Client: The target is an SRPBCC family protein from Chitinophaga, with this sequence: METINKLAEDYAASLIKVQERRKHWQLQSKPFLHKHLKEITEKTKLNWKAGSNETMQNLESVFIVFDHEPSGIVEQSQFSVAQKIKIGGFLSFSQTRNGQVIAWISFPFIDGMTEEKAKNEILETIEPEELTEESVNRFMHKFLGEMIQWENDARDEIGFVRHK

The starting minibinder is: MSEAEQKFLVALPHLDVKPGEGMELLKALKSDTPEADETIERLTKRFSPEQKQLVRQLREELQKE

Computed backbone of the complex, before any changes:
Amino acid sequence: METINKLAEDYAASLIKVQERRKHWQLQSKPFLHKHLKEITEKTKLNWKAGSNETMQNLESVFIVFDHEPSGIVEQSQFSVAQKIKIGGFLSFSQTRNGQVIAWISFPFIDGMTEEKAKNEILETIEPEELTEESVNRFMHKFLGEMIQWENDARDEIGFVRHK
Amino acid sequence: MSEAEQKFLVALPHLDVKPGEGMELLKALKSDTPEADETIERLTKRFSPEQKQLVRQLREELQKE
């Protein structure tokens, strides 16, 4: 009976913790992310924008995303010349069901040139109160580092070199 | 880039689109024609019910702009 009572208390505490995370997200974390990511877009000259998805309460996200752009790879045909489109990467802070936040990135890809859809990477699962200027800047540094590395990769699997 | 387009791009990794179909789907979602409906059905044929619902919600937002 004592063990059951202890587990019941732990369960009740876990329910309260979820509600506390959701409150912190709404009142502090989300407004901070909106402001900080927007400031980053305003202070830089990159083709990116801050945004959010709030369609599902308690499963919201706030993100910074690169616009799609020409890749520089040109397809020529008898009737047209067109560039393949690079679909940009993003960094997102997304609520999970239990109120924790996942910081994750999606990598760029060139539409029509790869066998797979965009690759994603989870950076960290964190408490909402851990979203601070310091931690978000750390995630941003990681994200931009990965974007630079993506651009520096030759990606010889694109095109005829990799078809065999 | 509109807010709805931003949401589409961020949602795209959660959809089962094939290479080359991402921008085709976006263009069709912005249109309100029978041809667009046919394209959307073809491109989303194997999506889960949840993914199809997400696509419908994104279309509503894309067409509001």

Consultant: All the structures and binding effects we discuss are computed predictions, and none is a measurement.

Client: The first round changes the binder's Glu61 to Gly. How does it fare?

Consultant: It ranks worse, so the starting design remains the current lead. Glu61, in helix 4, has no lasting contact with the target, yet with glycine the binder cannot be placed reliably. Glycine's flexibility may destabilize the helix.

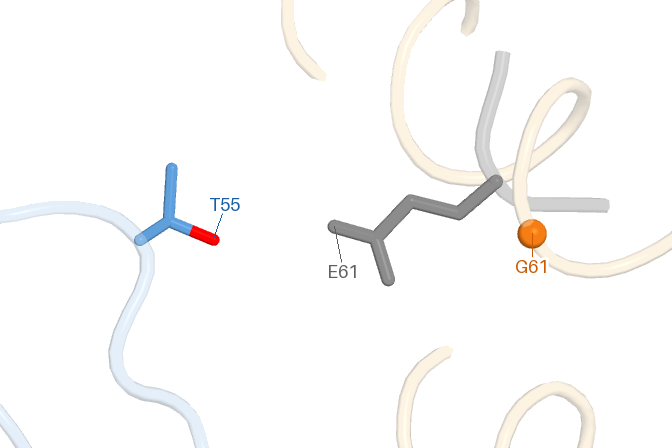
Binder Glu61 to Gly beside target Thr55, with the old side chain gray, the new one orange and target residues blue. These views use one predicted model apiece and draw its polar contacts as dashes; some don't hold up in repeat predictions, and the text doesn't count them.

Client: What about His14 to Phe, in helix 1?

Consultant: The modelled interaction gets much stronger, and this becomes the current lead. Both rings rest against target Trp104, but phenylalanine is less polar and probably suits that aromatic surface better. Elsewhere, binder Asp16, Pro19 and Leu54 gain contacts with target Lys117, Glu116 and Met56, respectively.

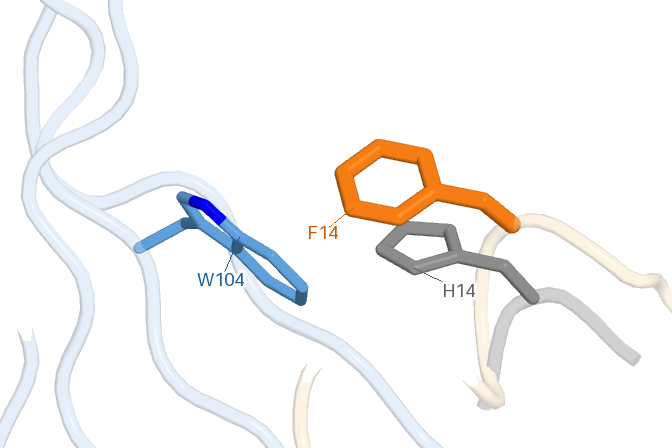
Binder His14 to Phe, with target Trp104.

Client: And Leu9 to Ile, in the same helix?

Consultant: That is inferior by the score, so leucine stays. Leu9 touches target Ile87 and Gly88, whereas isoleucine keeps only Ile87. The binder's backbone gains a hydrogen bond from Met23 to target Asp111 but loses one from Met1 to target Asp67. Branching closer to the backbone may fit this spot less well.

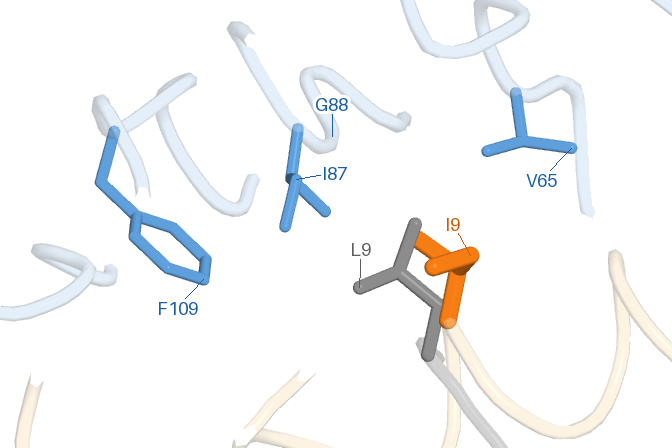
Binder Leu9 to Ile, with target Val65, Ile87, Gly88 and Phe109.

Client: How does Met23 to Leu do, in helix 2?

Consultant: It ranks far worse and is dropped. Methionine lies against target Ile87 and Phe109, while the leucine variant has no dependable predicted placement. Both are hydrophobic, so methionine's longer, unbranched shape may be what matters.

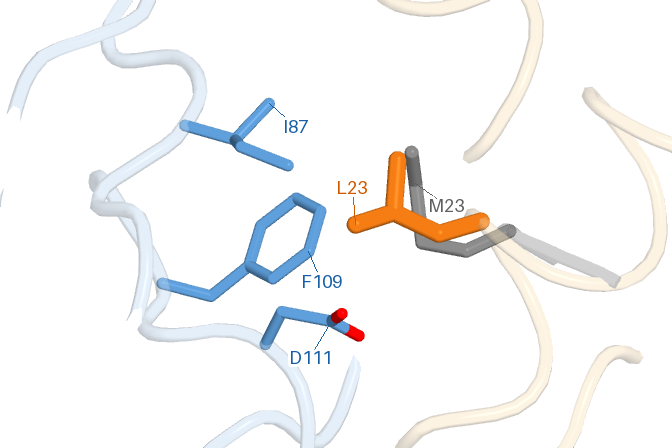
Binder Met23 to Leu, with target Ile87, Phe109 and Asp111.

Client: What happens with Gln6 to Ala, in helix 1?

Consultant: It ranks better and joins Phe14 in the current lead. Glutamine contacts target Lys49, Phe63 and Val65, and alanine keeps only Phe63. A small side chain that favors a helix may sit more comfortably on these strands than a long polar one, despite touching less.

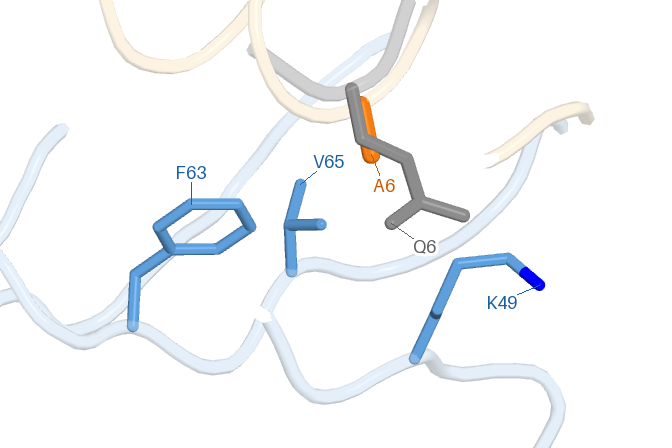
Binder Gln6 to Ala, with target Lys49, Phe63 and Val65.

Client: And Pro19 to Ser, in the loop after helix 1?

Consultant: The modelled interaction gets weaker, so proline is kept. It nestles against target Phe109, Thr114 and Glu116, and serine trades that for a hydrogen bond to the Thr114 backbone. Binder Leu9 and Pro13 also lose touch with target Ile87 and Trp104. The new bond apparently cannot replace proline's packing and rigidity.

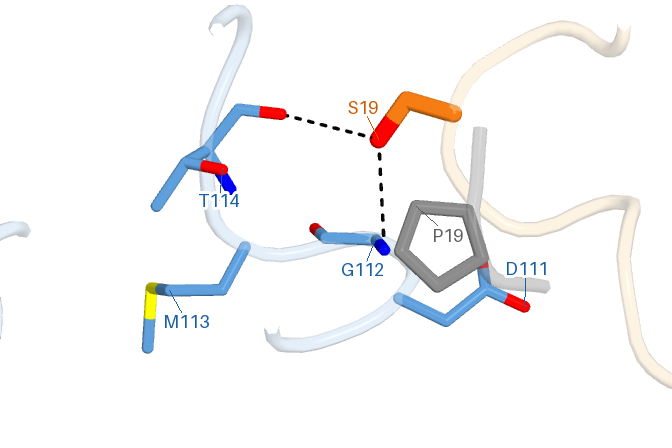
Binder Pro19 to Ser, with the old binder laid onto the new pose near target Asp111, Gly112, Met113 and Thr114.

Client: The next round changes Pro13 to Ala, in helix 1.

Consultant: By the score it is far inferior, and Pro13 stays. The proline ring meets both Phe90 and Trp104 on the target, while alanine reaches only Trp104. Contacts made by binder Leu12, Asp16 and Pro19 also go, suggesting that proline both fills this aromatic patch and positions the nearby loop.

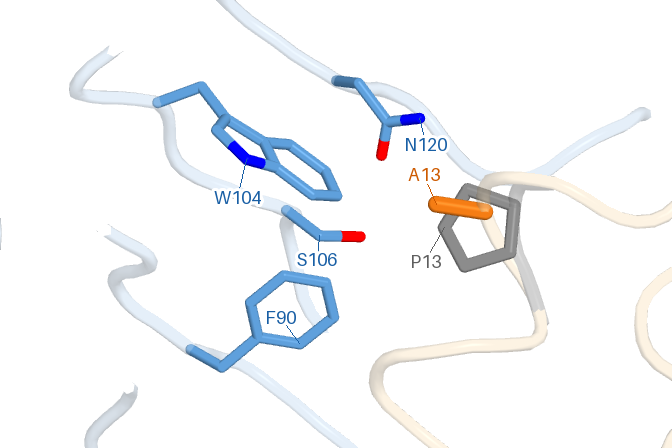
Binder Pro13 to Ala, with target Phe90, Trp104, Ser106 and Asn120.

Client: What does Lys18 to Asn do, in the loop?

Consultant: It ranks worse and is set aside. Lysine only grazes target Glu115 and Lys117, and asparagine holds no consistent contact. Binder Asp16 and Pro19 also part from target Lys117 and Glu116. A lost attraction to Glu115 or an altered loop shape could be responsible.

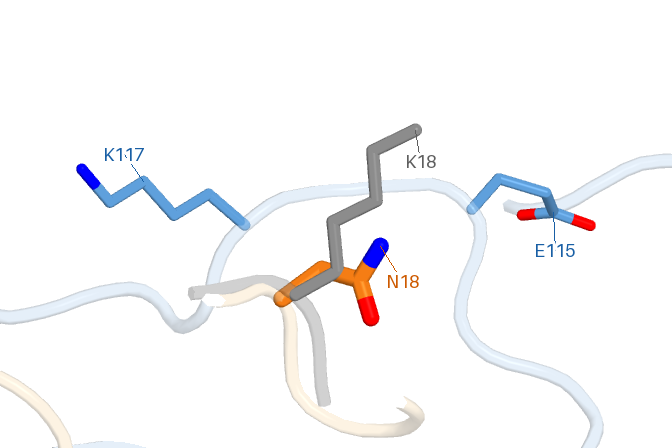
Binder Lys18 to Asn, with target Glu115 and Lys117.

Client: How about Glu3 to Leu, early in helix 1?

Consultant: This weakens the modelled interaction, so the current lead stands. Glutamate brushes target Lys49, and leucine skims Lys49, Ala50 and Gly51. Binder Lys7 gains a backbone hydrogen bond to target Asn53, but binder Leu12, Asp16 and Leu54 lose contacts. A negative charge near Lys49 may be useful even without close contact.

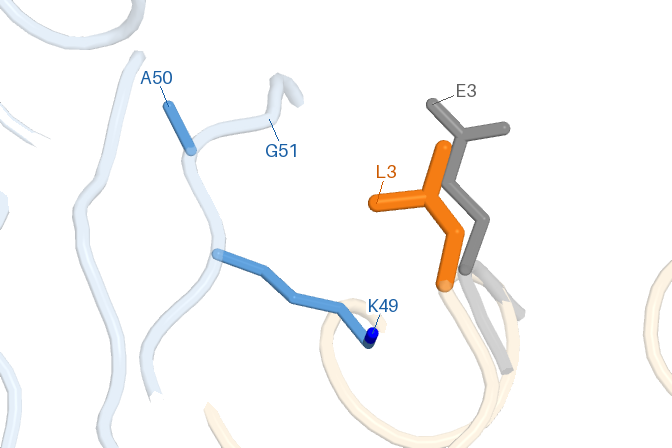
Binder Glu3 to Leu, with target Lys49, Ala50 and Gly51.

Client: And Glu3 to Trp?

Consultant: That ranks far worse, and glutamate remains. Tryptophan presses against target Lys49 and Ala50, where glutamate hardly reaches Lys49, so the amount of contact doesn't explain the result. As with leucine, the charge is gone, and the bulk may add a further cost.

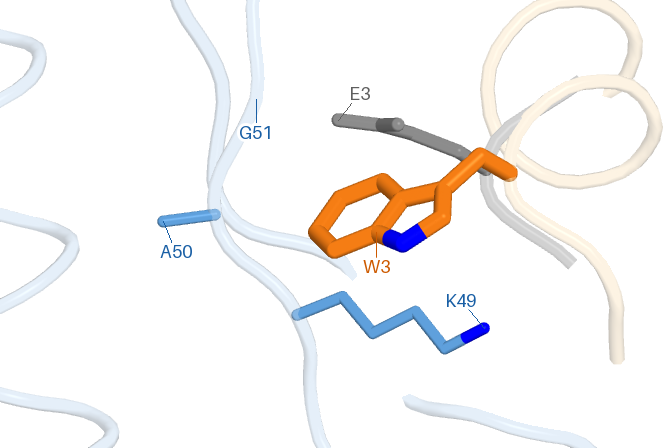
Binder Glu3 to Trp, with target Lys49, Ala50 and Gly51.

Client: What comes of Val17 to Gln, in the loop?

Consultant: The variant is far inferior by the score and is discarded. Valine has only a glancing contact with target Lys117, yet with glutamine the binder's placement becomes uncertain. The contacts don't account for this; perhaps valine supports the binder's own fold.

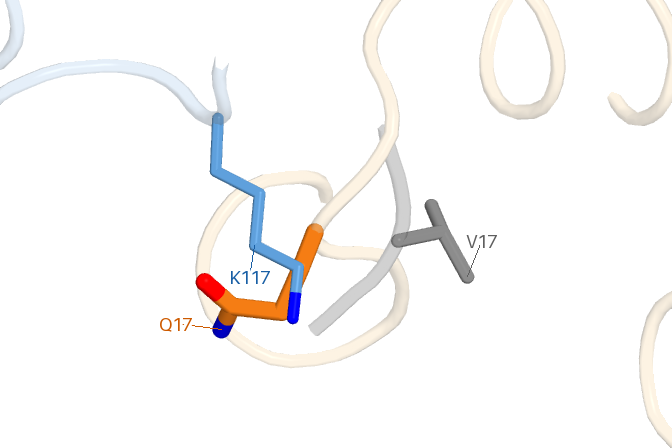
Binder Val17 to Gln, with the variant laid onto the earlier design's pose near target Lys117.

Client: Back in helix 1, what about Ala6 to Gly?

Consultant: The modelled interaction gets weaker, so alanine stays. Its methyl group rests on target Phe63, whereas glycine scarcely reaches Phe63 and Val65. Removing the side chain probably costs both packing and helix stability.

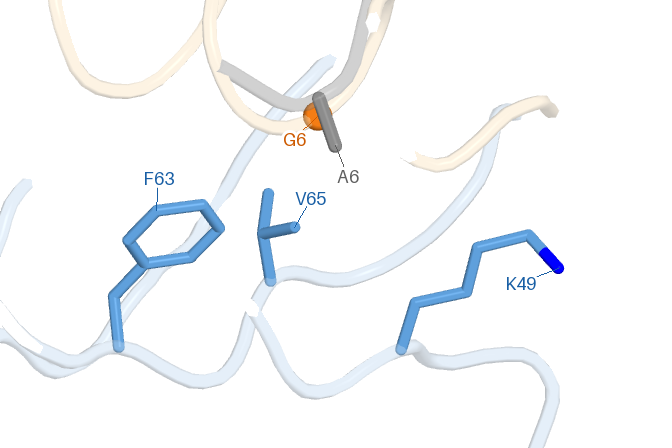
Binder Ala6 to Gly, with target Lys49, Phe63 and Val65.

Client: How does Glu61 to Ala compare, in helix 4?

Consultant: It ranks about the same, and the current lead keeps Glu61. Glutamate lightly touches target Thr55 in this design, and alanine makes no regular contact. The side chain seems dispensable, which fits the idea that glycine's earlier cost comes from loosening the helix.

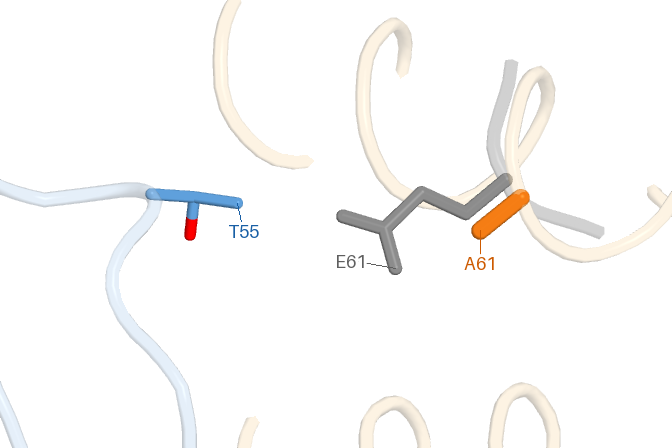
Binder Glu61 to Ala, with target Thr55.

Client: And Leu54 to Phe, also in helix 4?

Consultant: It is inferior by the score and is not kept. Leucine sits against target Thr55 and Met56, while phenylalanine only skims Asn53 and Thr55. Although binder Glu50 picks up Met56, the larger, rigid ring seems to fit this surface less closely.

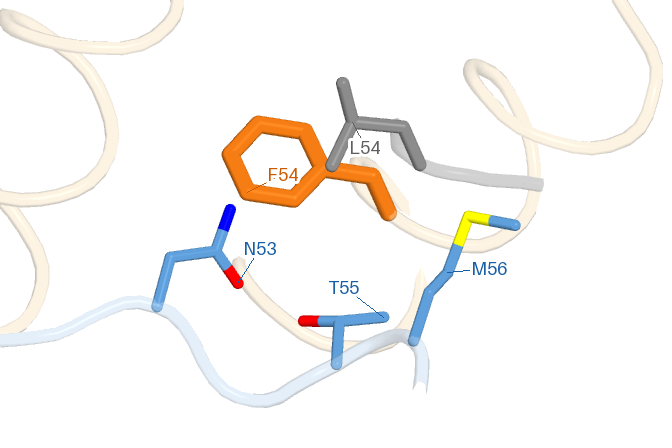
Binder Leu54 to Phe, with target Asn53, Thr55 and Met56.

Client: The next round changes Gly22 to Val, in helix 2.

Consultant: This is superior by the score, so the current lead now carries Ala6, Phe14 and Val22. Glycine has no persistent contact, but valine meets target Ile87, Phe109 and Asp111, and its backbone forms a hydrogen bond to Asp111. The binder also shifts: its Gly20 backbone bonds to Asp111, its Met23 reaches target His68, and its Leu9 moves from target Ile87 to Val65. Covering the hydrophobic patch and anchoring the backbone plausibly outweigh the losses, which include binder Met1's hydrogen bond to target Asp67.

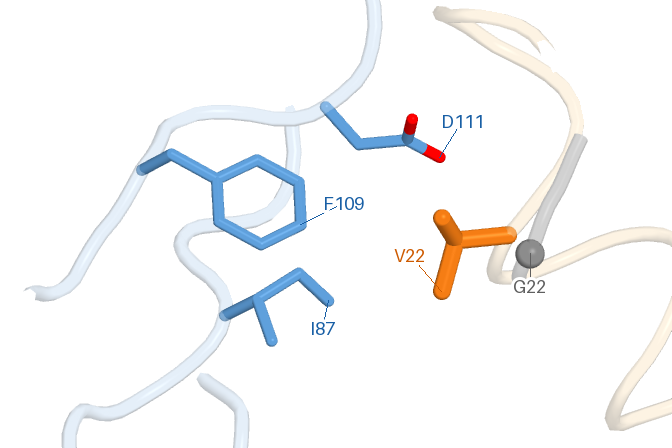
Binder Gly22 to Val, with the old binder laid onto the new pose near target Ile87, Phe109 and Asp111.

Client: What about Gly20 to His, in the loop?

Consultant: It ranks worse, so Gly20 stays. Glycine's backbone hydrogen bond to target Asp111 gives way to faint contact with Asp111 and Gly112, and binder Val22 loses its bond to Asp111 too. Some packing returns elsewhere, but glycine may permit a turn that both bonds need.

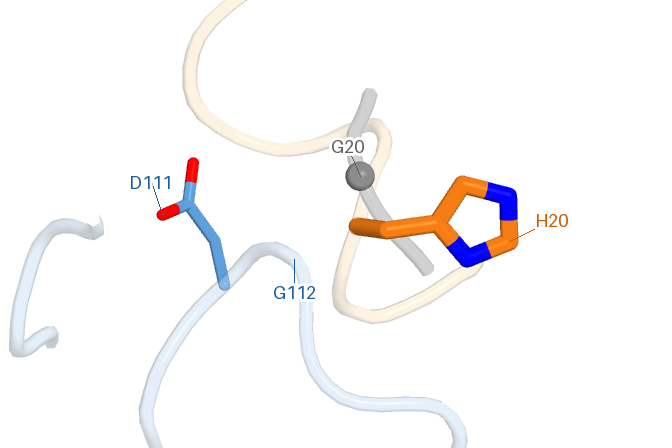
Binder Gly20 to His, with target Asp111 and Gly112.

Client: How does Ala6 to Asp fare?

Consultant: The modelled interaction gets much weaker, and the edit is dropped. In the shifted pose, alanine just brushes target Lys49, Phe63 and Val65. Aspartate contacts them more fully and forms a salt bridge with Lys49, but also lies near the target's negatively charged Asp67. That repulsion, with the cost of placing a charge against hydrophobic residues, probably outweighs the bridge.

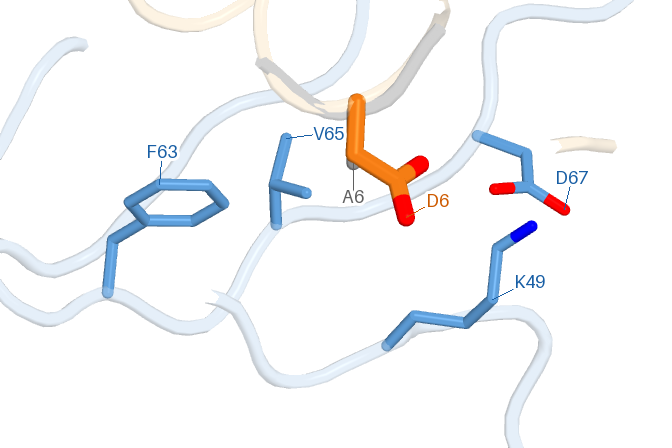
Binder Ala6 to Asp, with target Lys49, Phe63, Val65 and Asp67.

Client: And Gln57 to Leu, in helix 4?

Consultant: The ranking is essentially unchanged, and the current lead keeps glutamine. Either side chain only grazes target Thr55, so extra hydrophobicity appears to have little to act on.

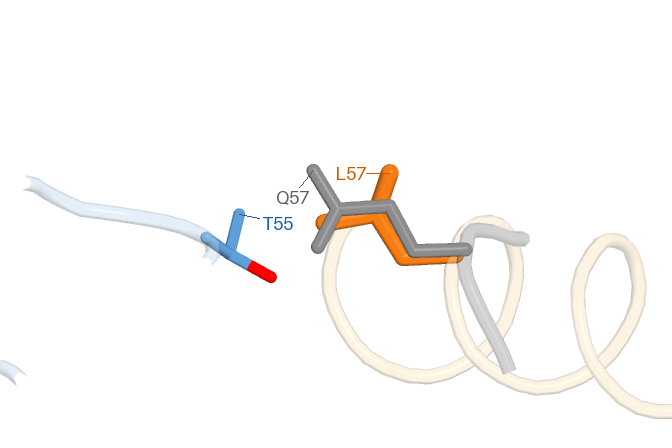
Binder Gln57 to Leu, with target Thr55.

Client: What happens with Ala6 to Phe?

Consultant: It ranks far worse, so alanine remains. In place of alanine's light touch, the ring lies against target Lys49, Val65 and Asp67, without engaging Phe63. Taken with glutamine, glycine and aspartate, this suggests that the helix seats best with a methyl group here and little more.

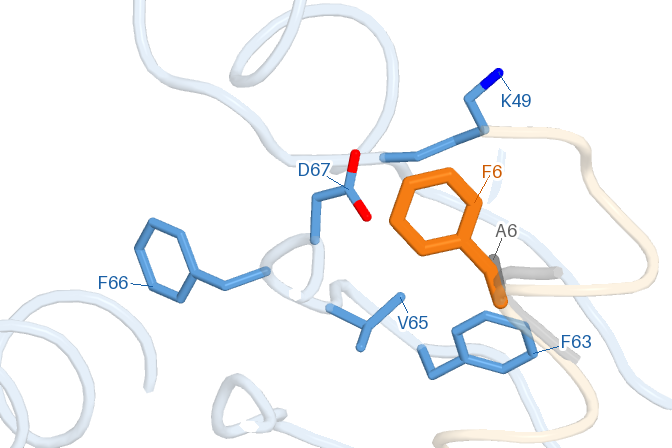
Binder Ala6 to Phe, with target Lys49, Phe63, Val65, Phe66 and Asp67.

Client: Which design ranks best overall?

Consultant: The one combining Gln6 to Ala, His14 to Phe and Gly22 to Val. It ranks far better than the start, and its interface is predicted with confidence.

Its sequence is: MSEAEAKFLVALPFLDVKPGEVMELLKALKSDTPEADETIERLTKRFSPEQKQLVRQLREELQKE

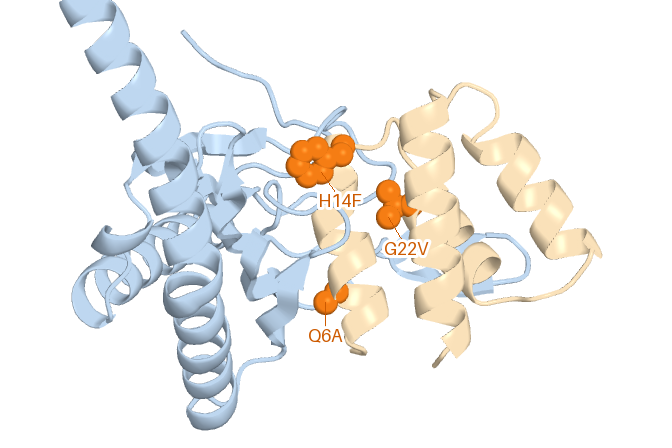
The whole final complex, with the target pale blue, the binder pale orange and the changed side chains Ala6, Phe14 and Val22 as orange spheres.

Client: So what does this target want from a binder?

Consultant: The predictions favor closely fitted nonpolar side chains along helix 1, facing the target's strands. Binder Leu9 meets target Val65, and binder Val10 covers target Phe63, Val65 and Phe90, though no round varies it. Binder Pro13 spans target Phe90 and Trp104, with binder Phe14 also on that tryptophan. At the helix's start, they favor a small alanine at position 6 and glutamate at position 3, near target Lys49.

The other anchor is the binder's loop and helix 2. Its Val22 covers target Ile87 and Phe109, its flexible Met23 reaches target His68 and Ile85, and the backbones of its Gly20, Val22 and Met23 form hydrogen bonds to target Asp111. The predictions also favor keeping binder Val17, Lys18, Pro19 and Leu54, while positions 57 and 61 tolerate leucine and alanine, respectively.

They disfavor bulk or negative charge at binder position 6, large hydrophobic residues at position 3, and glycine at helical positions 6 and 61. Even swaps between similar hydrophobic residues at positions 9, 23 and 54 weaken the modelled interaction, so shape appears to matter as much as hydrophobicity.